Sequence changes in a minibinder against a Paracoccus H-NS-like protein

The target was the DNA-binding protein H-NS-like C-terminal domain-containing protein from Paracoccus.

Target sequence: MTDIDLDALDLPQLKDLGRRIDQQIADLTRRQREEALLAAKAAASERGFDLAELLGQGRTGRGRGRGQGQSQEKSAPRYANPNDPAQTWSGRGRRPAWVTEALEGGASLESLTIA

Starting binder sequence: SSKERREAKKELLIKLILLEAAIMGIPERIRRKIRRERKRKAKREAEVSLEGFLEVFRKVLRGEGIPFSKKGLERMAKKILRLIDKLQ

Modelled complex:
Amino acid sequence: MTDIDLDALDLPQLKDLGRRIDQQIADLTRRQREEALLAAKAAASERGFDLAELLGQGRTGRGRGRGQGQSQEKSAPRYANPNDPAQTWSGRGRRPAWVTEALEGGASLESLTIA
Amino acid sequence: SSKERREAKKELLIKLILLEAAIMGIPERIRRKIRRERKRKAKREAEVSLEGFLEVFRKVLRGEGIPFSKKGLERMAKKILRLIDKLQ
């Protein structure tokens, strides 16, 4: 309809508005990236894979003798086996067999989350 | 300065276009290409319009295999104008 009229704003206001828009773009990009990662993790888990394992930590094929979880999981446990609460998993690194078995039995990762 | 205000307005216009592209889900790689091509156009022209920048946007998208109709451009232009009204 009309040309954009930004003449009501002085130079500092124009720059401040630009910075605020830049921040909104950055926030959207971060959220979209996070959502894509979660979707990829879920898709891998549905097929019995750990996304991190598929992407490889310097992927070299199967059966490496190097323990990728050797540096201990710094994070607190996020999931616990409802049949054996001593079995926990932080959600990072290689997924334990009990998690895979629970998912195959129809449980979801959310249902395994420690309260 | 009048020159600085004109440059700031041009920068704001492209940022509004990039914001709408981000809302649409256009990948960051492609958005960077749009920004680059817009800067080249702005350097060659003393006066830049929303329509001119949107044509750059559409051209880049076609080159990336993402078709974007003229009707889509019109909707995008209207959204950008509404955003400007709200921001003032």
């Amino acid at each position: 309809m009309t040309d954009i009229d930004l003449d009501a704003l002085d130079l500092p206001q124009l720059k401040d508005l630009g910075r605020r828009i830049d921040q909104q773009i950055a926030d959207l990009t971060r959220r979209q990236r996070e959502e894509a990662l979660l979707a990829a993790k879920a898709a891998a888990s549905e097929r019995g894979f750990d996304l991190a394992e598929l992407l490889g930590q310097g992927r070299t094929g199967r059966g490496r003798g190097r323990g990728q979880g050797q540096s201990q999981e710094k994070s607190a446990p996020r999931y616990a086996n409802p049949n054996d609460p001593a079995q926990t998993w932080s959600g990072r690194g290689r997924r334990p067999a009990w998690v895979t078995e629970a998912l195959e039995g129809g449980a979801s990762l959310e249902s395994l989350t420690i309260a | 300065s009048s020159k600085e205000r004109r440059e700031a307005k041009k920068e704001l216009l492209i940022k509004l276009i990039l914001l709408e592209a981000a809302i649409m889900g256009i990948p960051e790689r492609i958005r960077r290409k749009i920004r680059r091509e817009r800067k080249r156009k702005a350097k060659r022209e003393a006066e830049v319009s929303l329509e001119g920048f949107l044509e750059v946007f559409r051209k880049v998208l076609r080159g990336e295999g993402i078709p974007f109709s003229k009707k889509g451009l019109e909707r995008m232009a209207k959204k950008i104008l509404r955003l400007i009204d709200k921001l003032q």

All structures were computed rather than measured, so every effect on binding is a prediction.

1. The predicted effect of binder changes L12V, K15L, L16F and L81K on binding was strongly negative. In the first helix, L12 had lain against target L6, L17 and I21, L16 had met target I21, and K15 had formed a salt bridge with target D22. The mutant could not be placed reliably. Shortening L12 and removing the charge at position 15 may both have contributed.

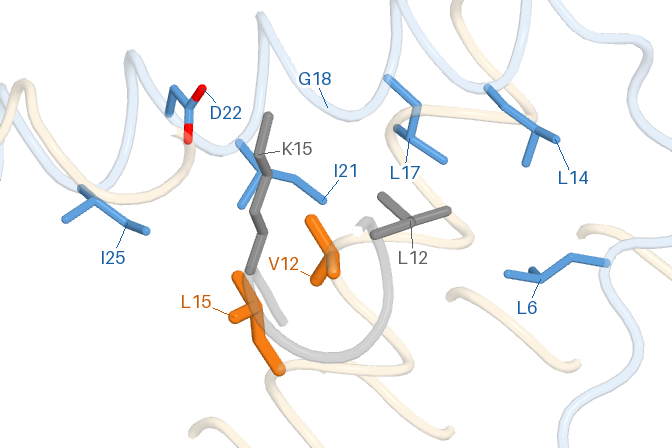
L12V and K15L overlaid on the earlier pose near target L17, I21 and D22, with old side chains gray, new ones orange and target residues blue. The close-ups each come from a single predicted structure, whose polar contacts are dashed; the text follows the consensus of the predictions, so the two can differ.

2. With E4Y, L19W, A22W and G25H, the binder was predicted to be much looser than the best design so far. L19 had rested on target I21, Q24 and I25, and A22 on target L28. No dependable complex emerged, possibly because two tryptophans on neighboring turns crowded the target helix.

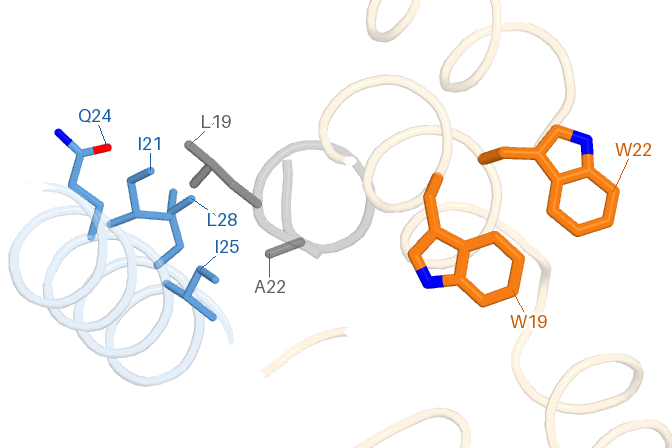
L19W and A22W overlaid on the earlier pose near target I21, Q24, I25 and L28.

3. Where K3E, E51S and I84L were made, predicted affinity was preserved. Binder positions 3 and 51 had no lasting contact before or after. In the fourth helix, leucine met target I4 and L6 as isoleucine had, consistent with their similar size and hydrophobicity. The changes were not kept.

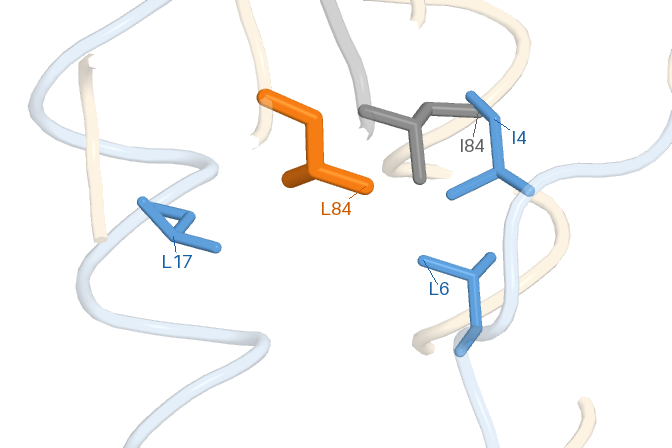
I84L beside target I4, L6 and L17.

4. Relative to the best design so far, R5H, A22Y and Q88Y greatly weakened the modelled association, leaving the binding mode uncertain. R5 had hydrogen bonded to the backbone of target D7 and L9, which the shorter histidine might not reach. Tyrosine again put a large ring at position 22, facing target L28.

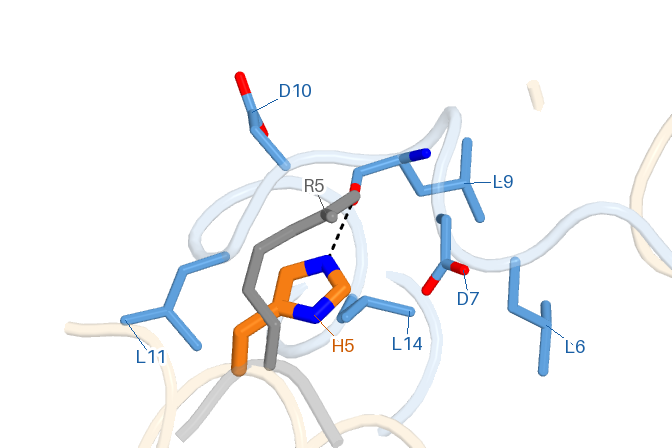
R5H beside target L6, D7, L9, D10, L11 and L14.

5. The effect of L12Y, L19E and L81P on computed binding was strongly negative, and no credible arrangement was found. Leucines 12 and 19 had both covered target I21, a hydrophobic surface that would be expected to suit a hydroxyl or carboxylate poorly. Proline may also have broken the binder's fourth helix.

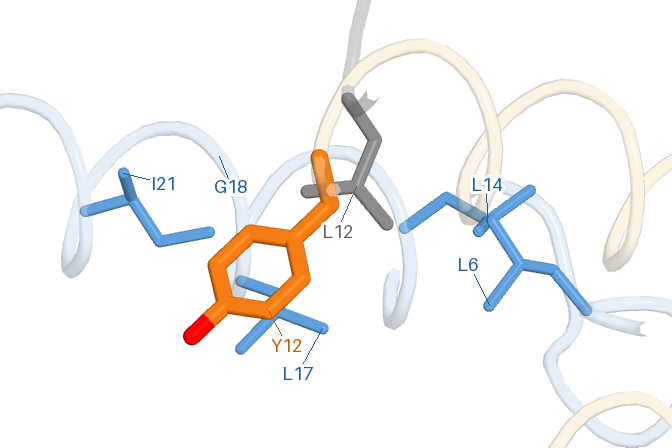
L12Y overlaid on the earlier pose near target L6, L14, L17 and I21.

6. The mutant with K9Q, K15R and L87F was predicted to bind on par with the best design so far. R15 retained the salt bridge to target D22 and also reached target I21, while F87 met target L17 as leucine had. Q9 stayed against target L6 and L14 but lost the salt bridge to target D7. Binder R5 paired with that aspartate instead, perhaps compensating. None of the changes was carried forward.

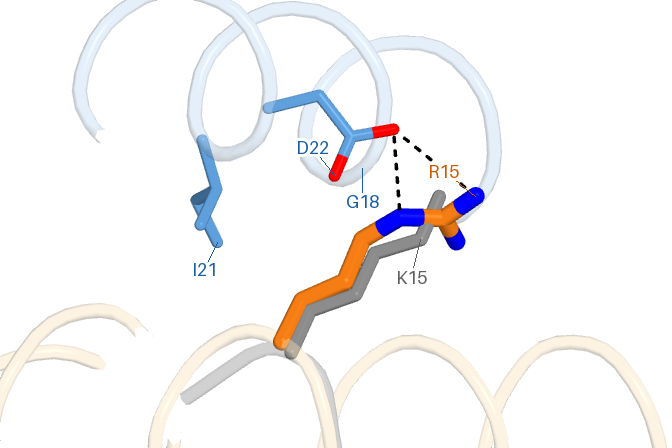
K15R beside target G18, I21 and D22.

7. Where M24I, L73K, L83R and Q88S were made, predicted affinity fell sharply and the complex was poorly defined. None of these binder positions had consistently touched the target, so contacts did not explain the loss. Charges in place of two fourth-helix leucines may have disturbed the binder's own fold.

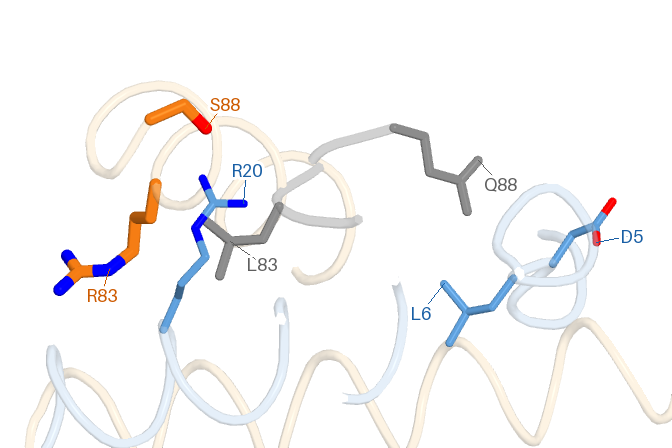
Q88S and L83R overlaid on the earlier pose near target D5, L6 and R20.

8. Compared with the best design so far, K15Y, L16M and I80S were predicted to weaken the association greatly. Tyrosine could not replace the charge that K15 had offered target D22, and methionine altered a contact with target I21. I80 had made no regular target contact but might have supported the fold. The mutant's placement was too uncertain to assign new contacts.

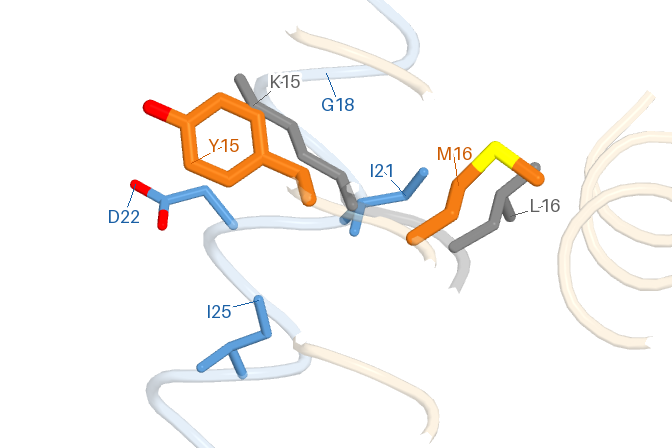
K15Y and L16M beside target G18, I21, D22 and I25.

9. The modelled effect of L12M, K15M and Q88I on binding was strongly negative, again without a trustworthy complex. Methionine kept position 12 hydrophobic, though more flexible, opposite target L6, L17 and I21. At position 15 it resembled lysine's stem without the charge, adding to the suggestion that pairing with target D22 mattered.

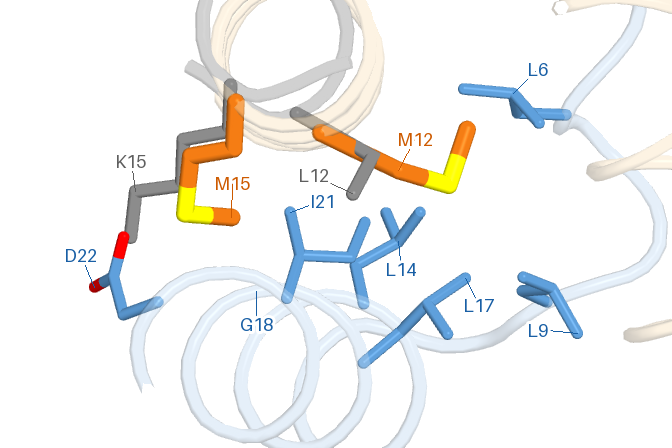
L12M and K15M overlaid on the earlier pose near target L6, L17, I21 and D22.

10. With A22V, I23K and L81K, the binder was predicted to be tighter than the best design so far. V22 kept the contact with target L28 and the backbone hydrogen bond to target Q32, while K23 lay against target L28, which isoleucine had only grazed. Valine and the lysine's aliphatic stem may have covered that leucine more fully. K81 brushed target D3 rather than I4, and binder Q88 reached target L9. Binder K9 left target L14, and binder R31 lost its hydrogen bond to target T29. All three changes were carried forward.

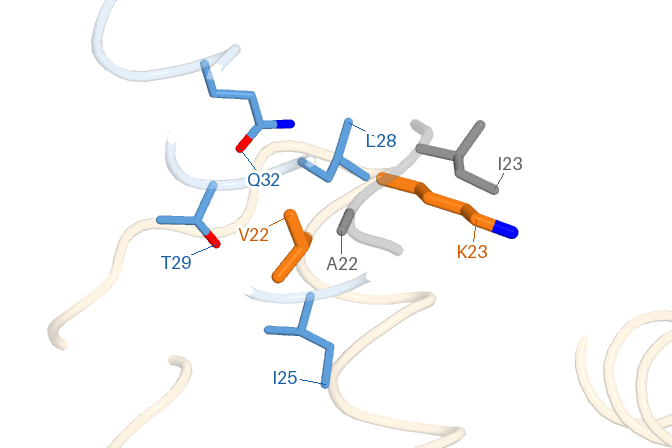
A22V and I23K beside target I25, L28, T29 and Q32.

11. Where E4W, L12N and L19H were made, computed affinity dropped steeply, and the binder could not be positioned with confidence. E4 had touched target L11, L12 target L6 and L17, and L19 target I21, Q24 and I25. Replacing both leucines with polar residues probably left this largely hydrophobic strip poorly matched.

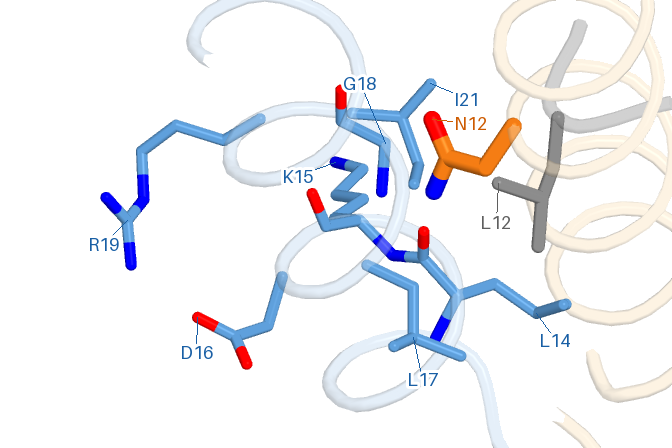
L12N overlaid on the earlier pose near target L14, L17, G18 and I21.

12. Against the best design so far, R5V, K15Q, V22Y and L83F greatly weakened the predicted association and gave no reliable structure. Valine could not reproduce the hydrogen bonds from R5 to the backbone of target D7 and L9, nor glutamine the salt bridge to target D22. A large ring also returned to position 22. Any of these could have been responsible.

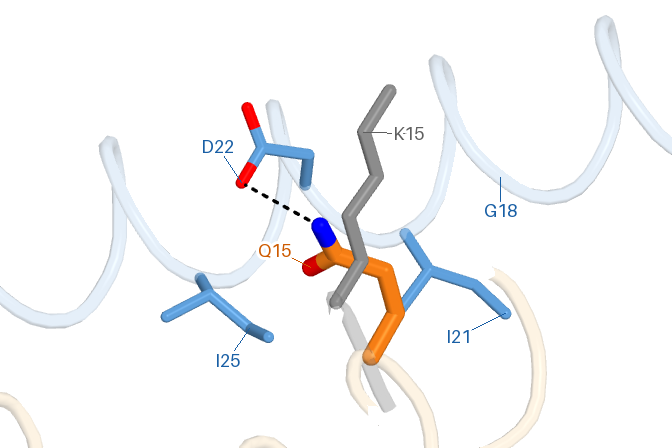
K15Q beside target G18, I21, D22 and I25.

13. The predicted effect of L13F, L16E and L18I on binding was strongly negative. L13 had contacted target L6, L16 had contacted target I21, and L18 had only skimmed target I25. The mutant's binding mode was unresolved, but a carboxylate facing the hydrophobic target I21 was a plausible cause.

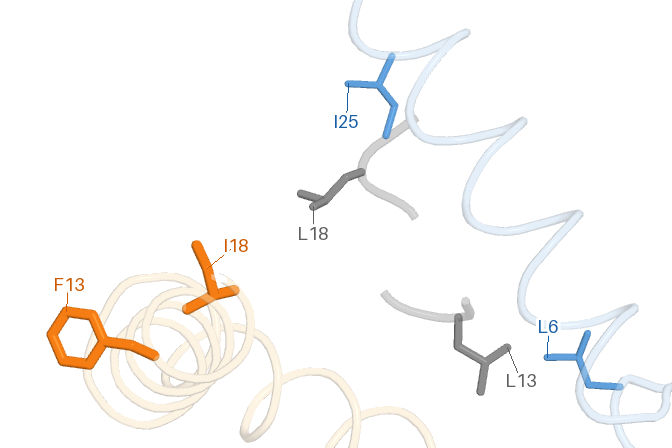
L18I and L13F overlaid on the earlier pose near target L6 and I25.

14. The mutant carrying K39E, E51S, K59E and I84L was predicted to be tighter than the best design so far. S51, in the third helix, gained contact with target M1, and binder E74 now met that methionine and hydrogen bonded to the backbone of target T2. L84 kept target I4 but lost L6. Binder K9 regained target L14, while binder Q88 left target L9.

Engagement of the target's N-terminus may explain the gain. However, E51S and I84L had brought no benefit in mutant 3, on a different background, and E39 and E59 made no persistent contact, so no single change could be credited. All four were kept.

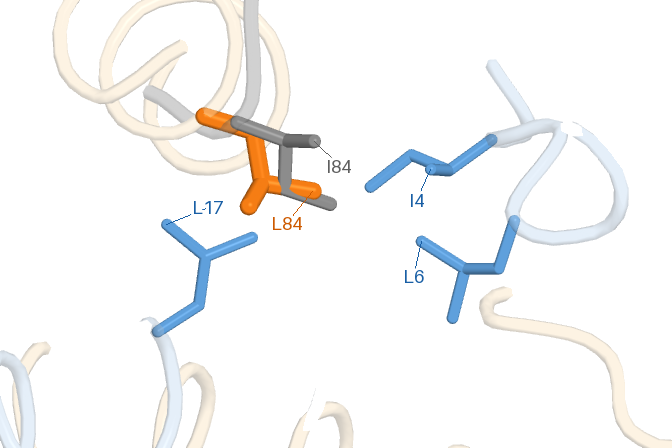
I84L beside target I4, L6 and L17.

15. Where K9R, L50Y and A77L were made, modelled affinity fell sharply. R9 retained target L6 but lost L14 and the salt bridge to D7. Y50 gave up target I4, and L77 only grazed target T2 and I4, whereas alanine had sat against T2. Binder S51 and E74 lost their hold on the target's N-terminus, although binder L84 regained target L6. The larger residues at 50 and 77 may have displaced that segment.

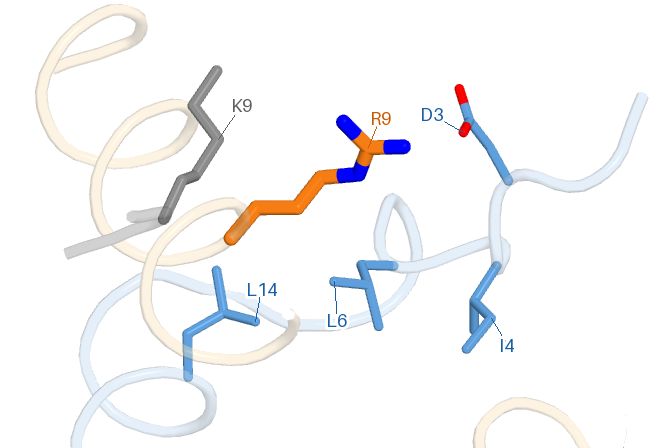
K9R near target D3, I4, L6 and L14, with the old binder overlaid on the new pose.

16. Relative to the best design so far, K9R, V22A, K33R and G63A were predicted to weaken the association greatly. R9 and A22 kept their predecessors' contacts, and positions 33 and 63 stayed clear of the target. Elsewhere, binder S51 and E74 again released the target's N-terminus. Binder E28 and R31 reached target T29, but binder R32 came close to the like-charged target R33. These indirect shifts may account for the loss, though their origin was unclear.

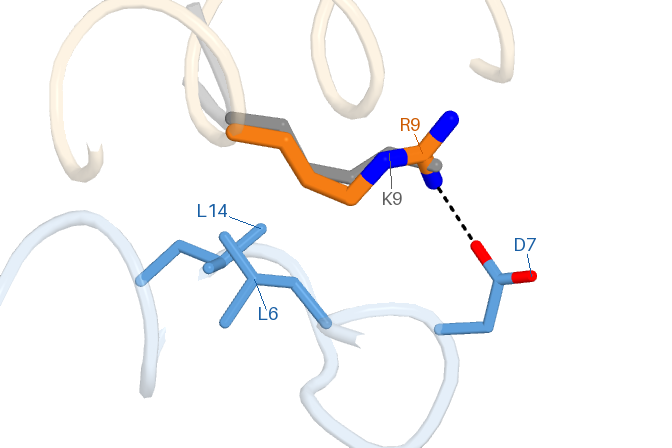
K9R beside target L6, D7 and L14.

17. The effect of S49D, S51E and L73Y on predicted binding was negative. S49 had brushed target D3, and S51 and L73 had both met target M1, but none of their replacements held a contact. Binder L50, E74 and R5 also lost target I4, M1 and L11, respectively, and the second helix approached target T29 and R33 as in mutant 16. Added negative charge near target D3 and bulk near target M1 could both have loosened the N-terminus.

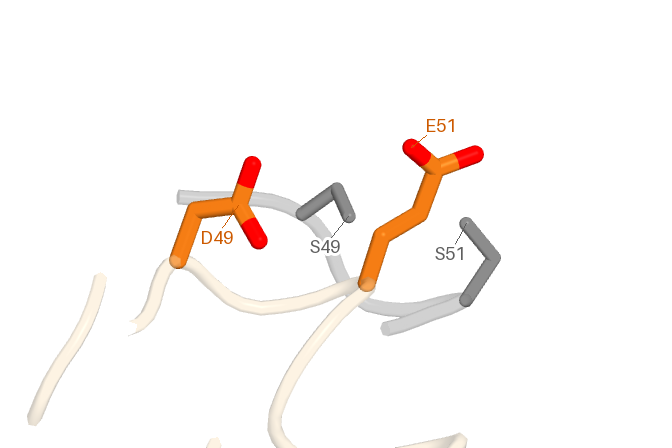
S51E and S49D, with the old binder overlaid on the new pose and no target residue near enough to be drawn.

18. With R5Y, R38L and L87M, the binder was predicted to be tighter than the best design so far. R5 had touched target L11 and hydrogen bonded to the backbone of target D7 and L9. Y5 instead bonded to the backbone of target L6 and L9 and lay against target D10, L11 and L14, suggesting that its ring added hydrophobic cover while its hydroxyl preserved the polar role. Binder E4 gained a salt bridge to target K15. M87 kept target L17, R20 and I21 but lost a backbone hydrogen bond to R20, and position 38 remained out of contact. The three changes were retained together, their separate contributions unknown.

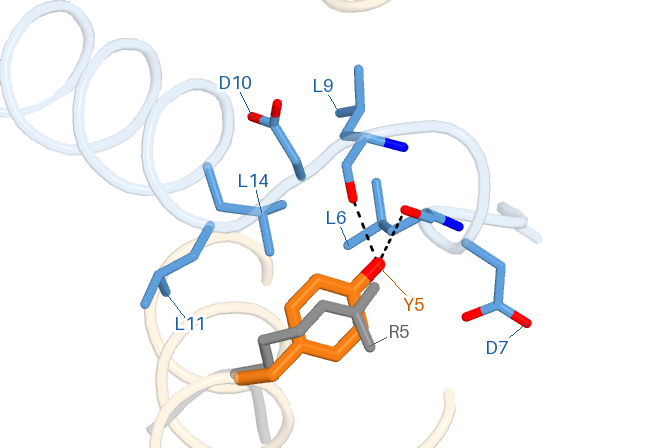
R5Y near target L6, L9, D10, L11 and L14, with the old binder overlaid on the new pose.

Mutant 18 was the best design overall, with a confidently modelled interface and far stronger predicted binding than the start. It combined R5Y, A22V, I23K, R38L, K39E, E51S, K59E, L81K, I84L and L87M.

Final binder sequence: SSKEYREAKKELLIKLILLEAVKMGIPERIRRKIRRELERKAKREAEVSLSGFLEVFREVLRGEGIPFSKKGLERMAKKIKRLLDKMQ

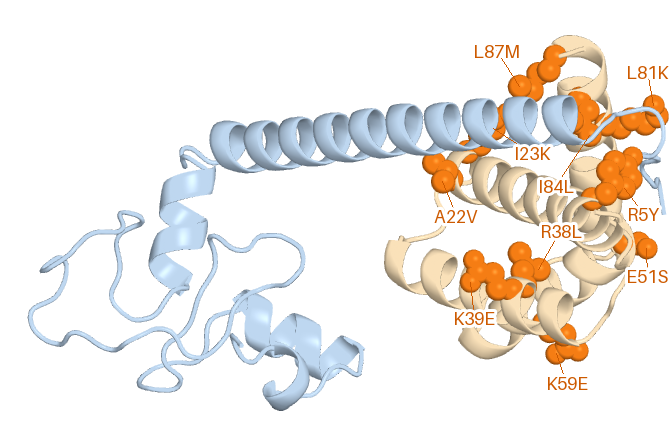
The final complex, with the target pale blue, the binder pale orange and side chains that differ from the start as orange spheres.

Because changes were always made in groups, preferences at single positions remain inferences. The predictions favored a binder helix laid along the target's hydrophobic strip of L6, L14, L17, I21, I25 and L28, with leucine at binder positions 12, 13, 16 and 19 and valine and lysine at 22 and 23. They also favored a positive charge at 15 for target D22 and tyrosine at 5 for the target backbone around L9. Binder K9 and E4 added salt bridges to target D7 and K15.

A second favored feature was a close fit around target M1, T2 and I4, supplied by binder L50, S51, L73, E74, A77, I80, K81 and L84, with a hydrophobic residue at 87 for target L17 and I21. The predictions argued against polar or charged replacements for the interface leucines, neutral residues at 15, aromatic rings at 22, and added bulk or acidic residues at positions 49 to 51, 73 and 77 around the target's N-terminus.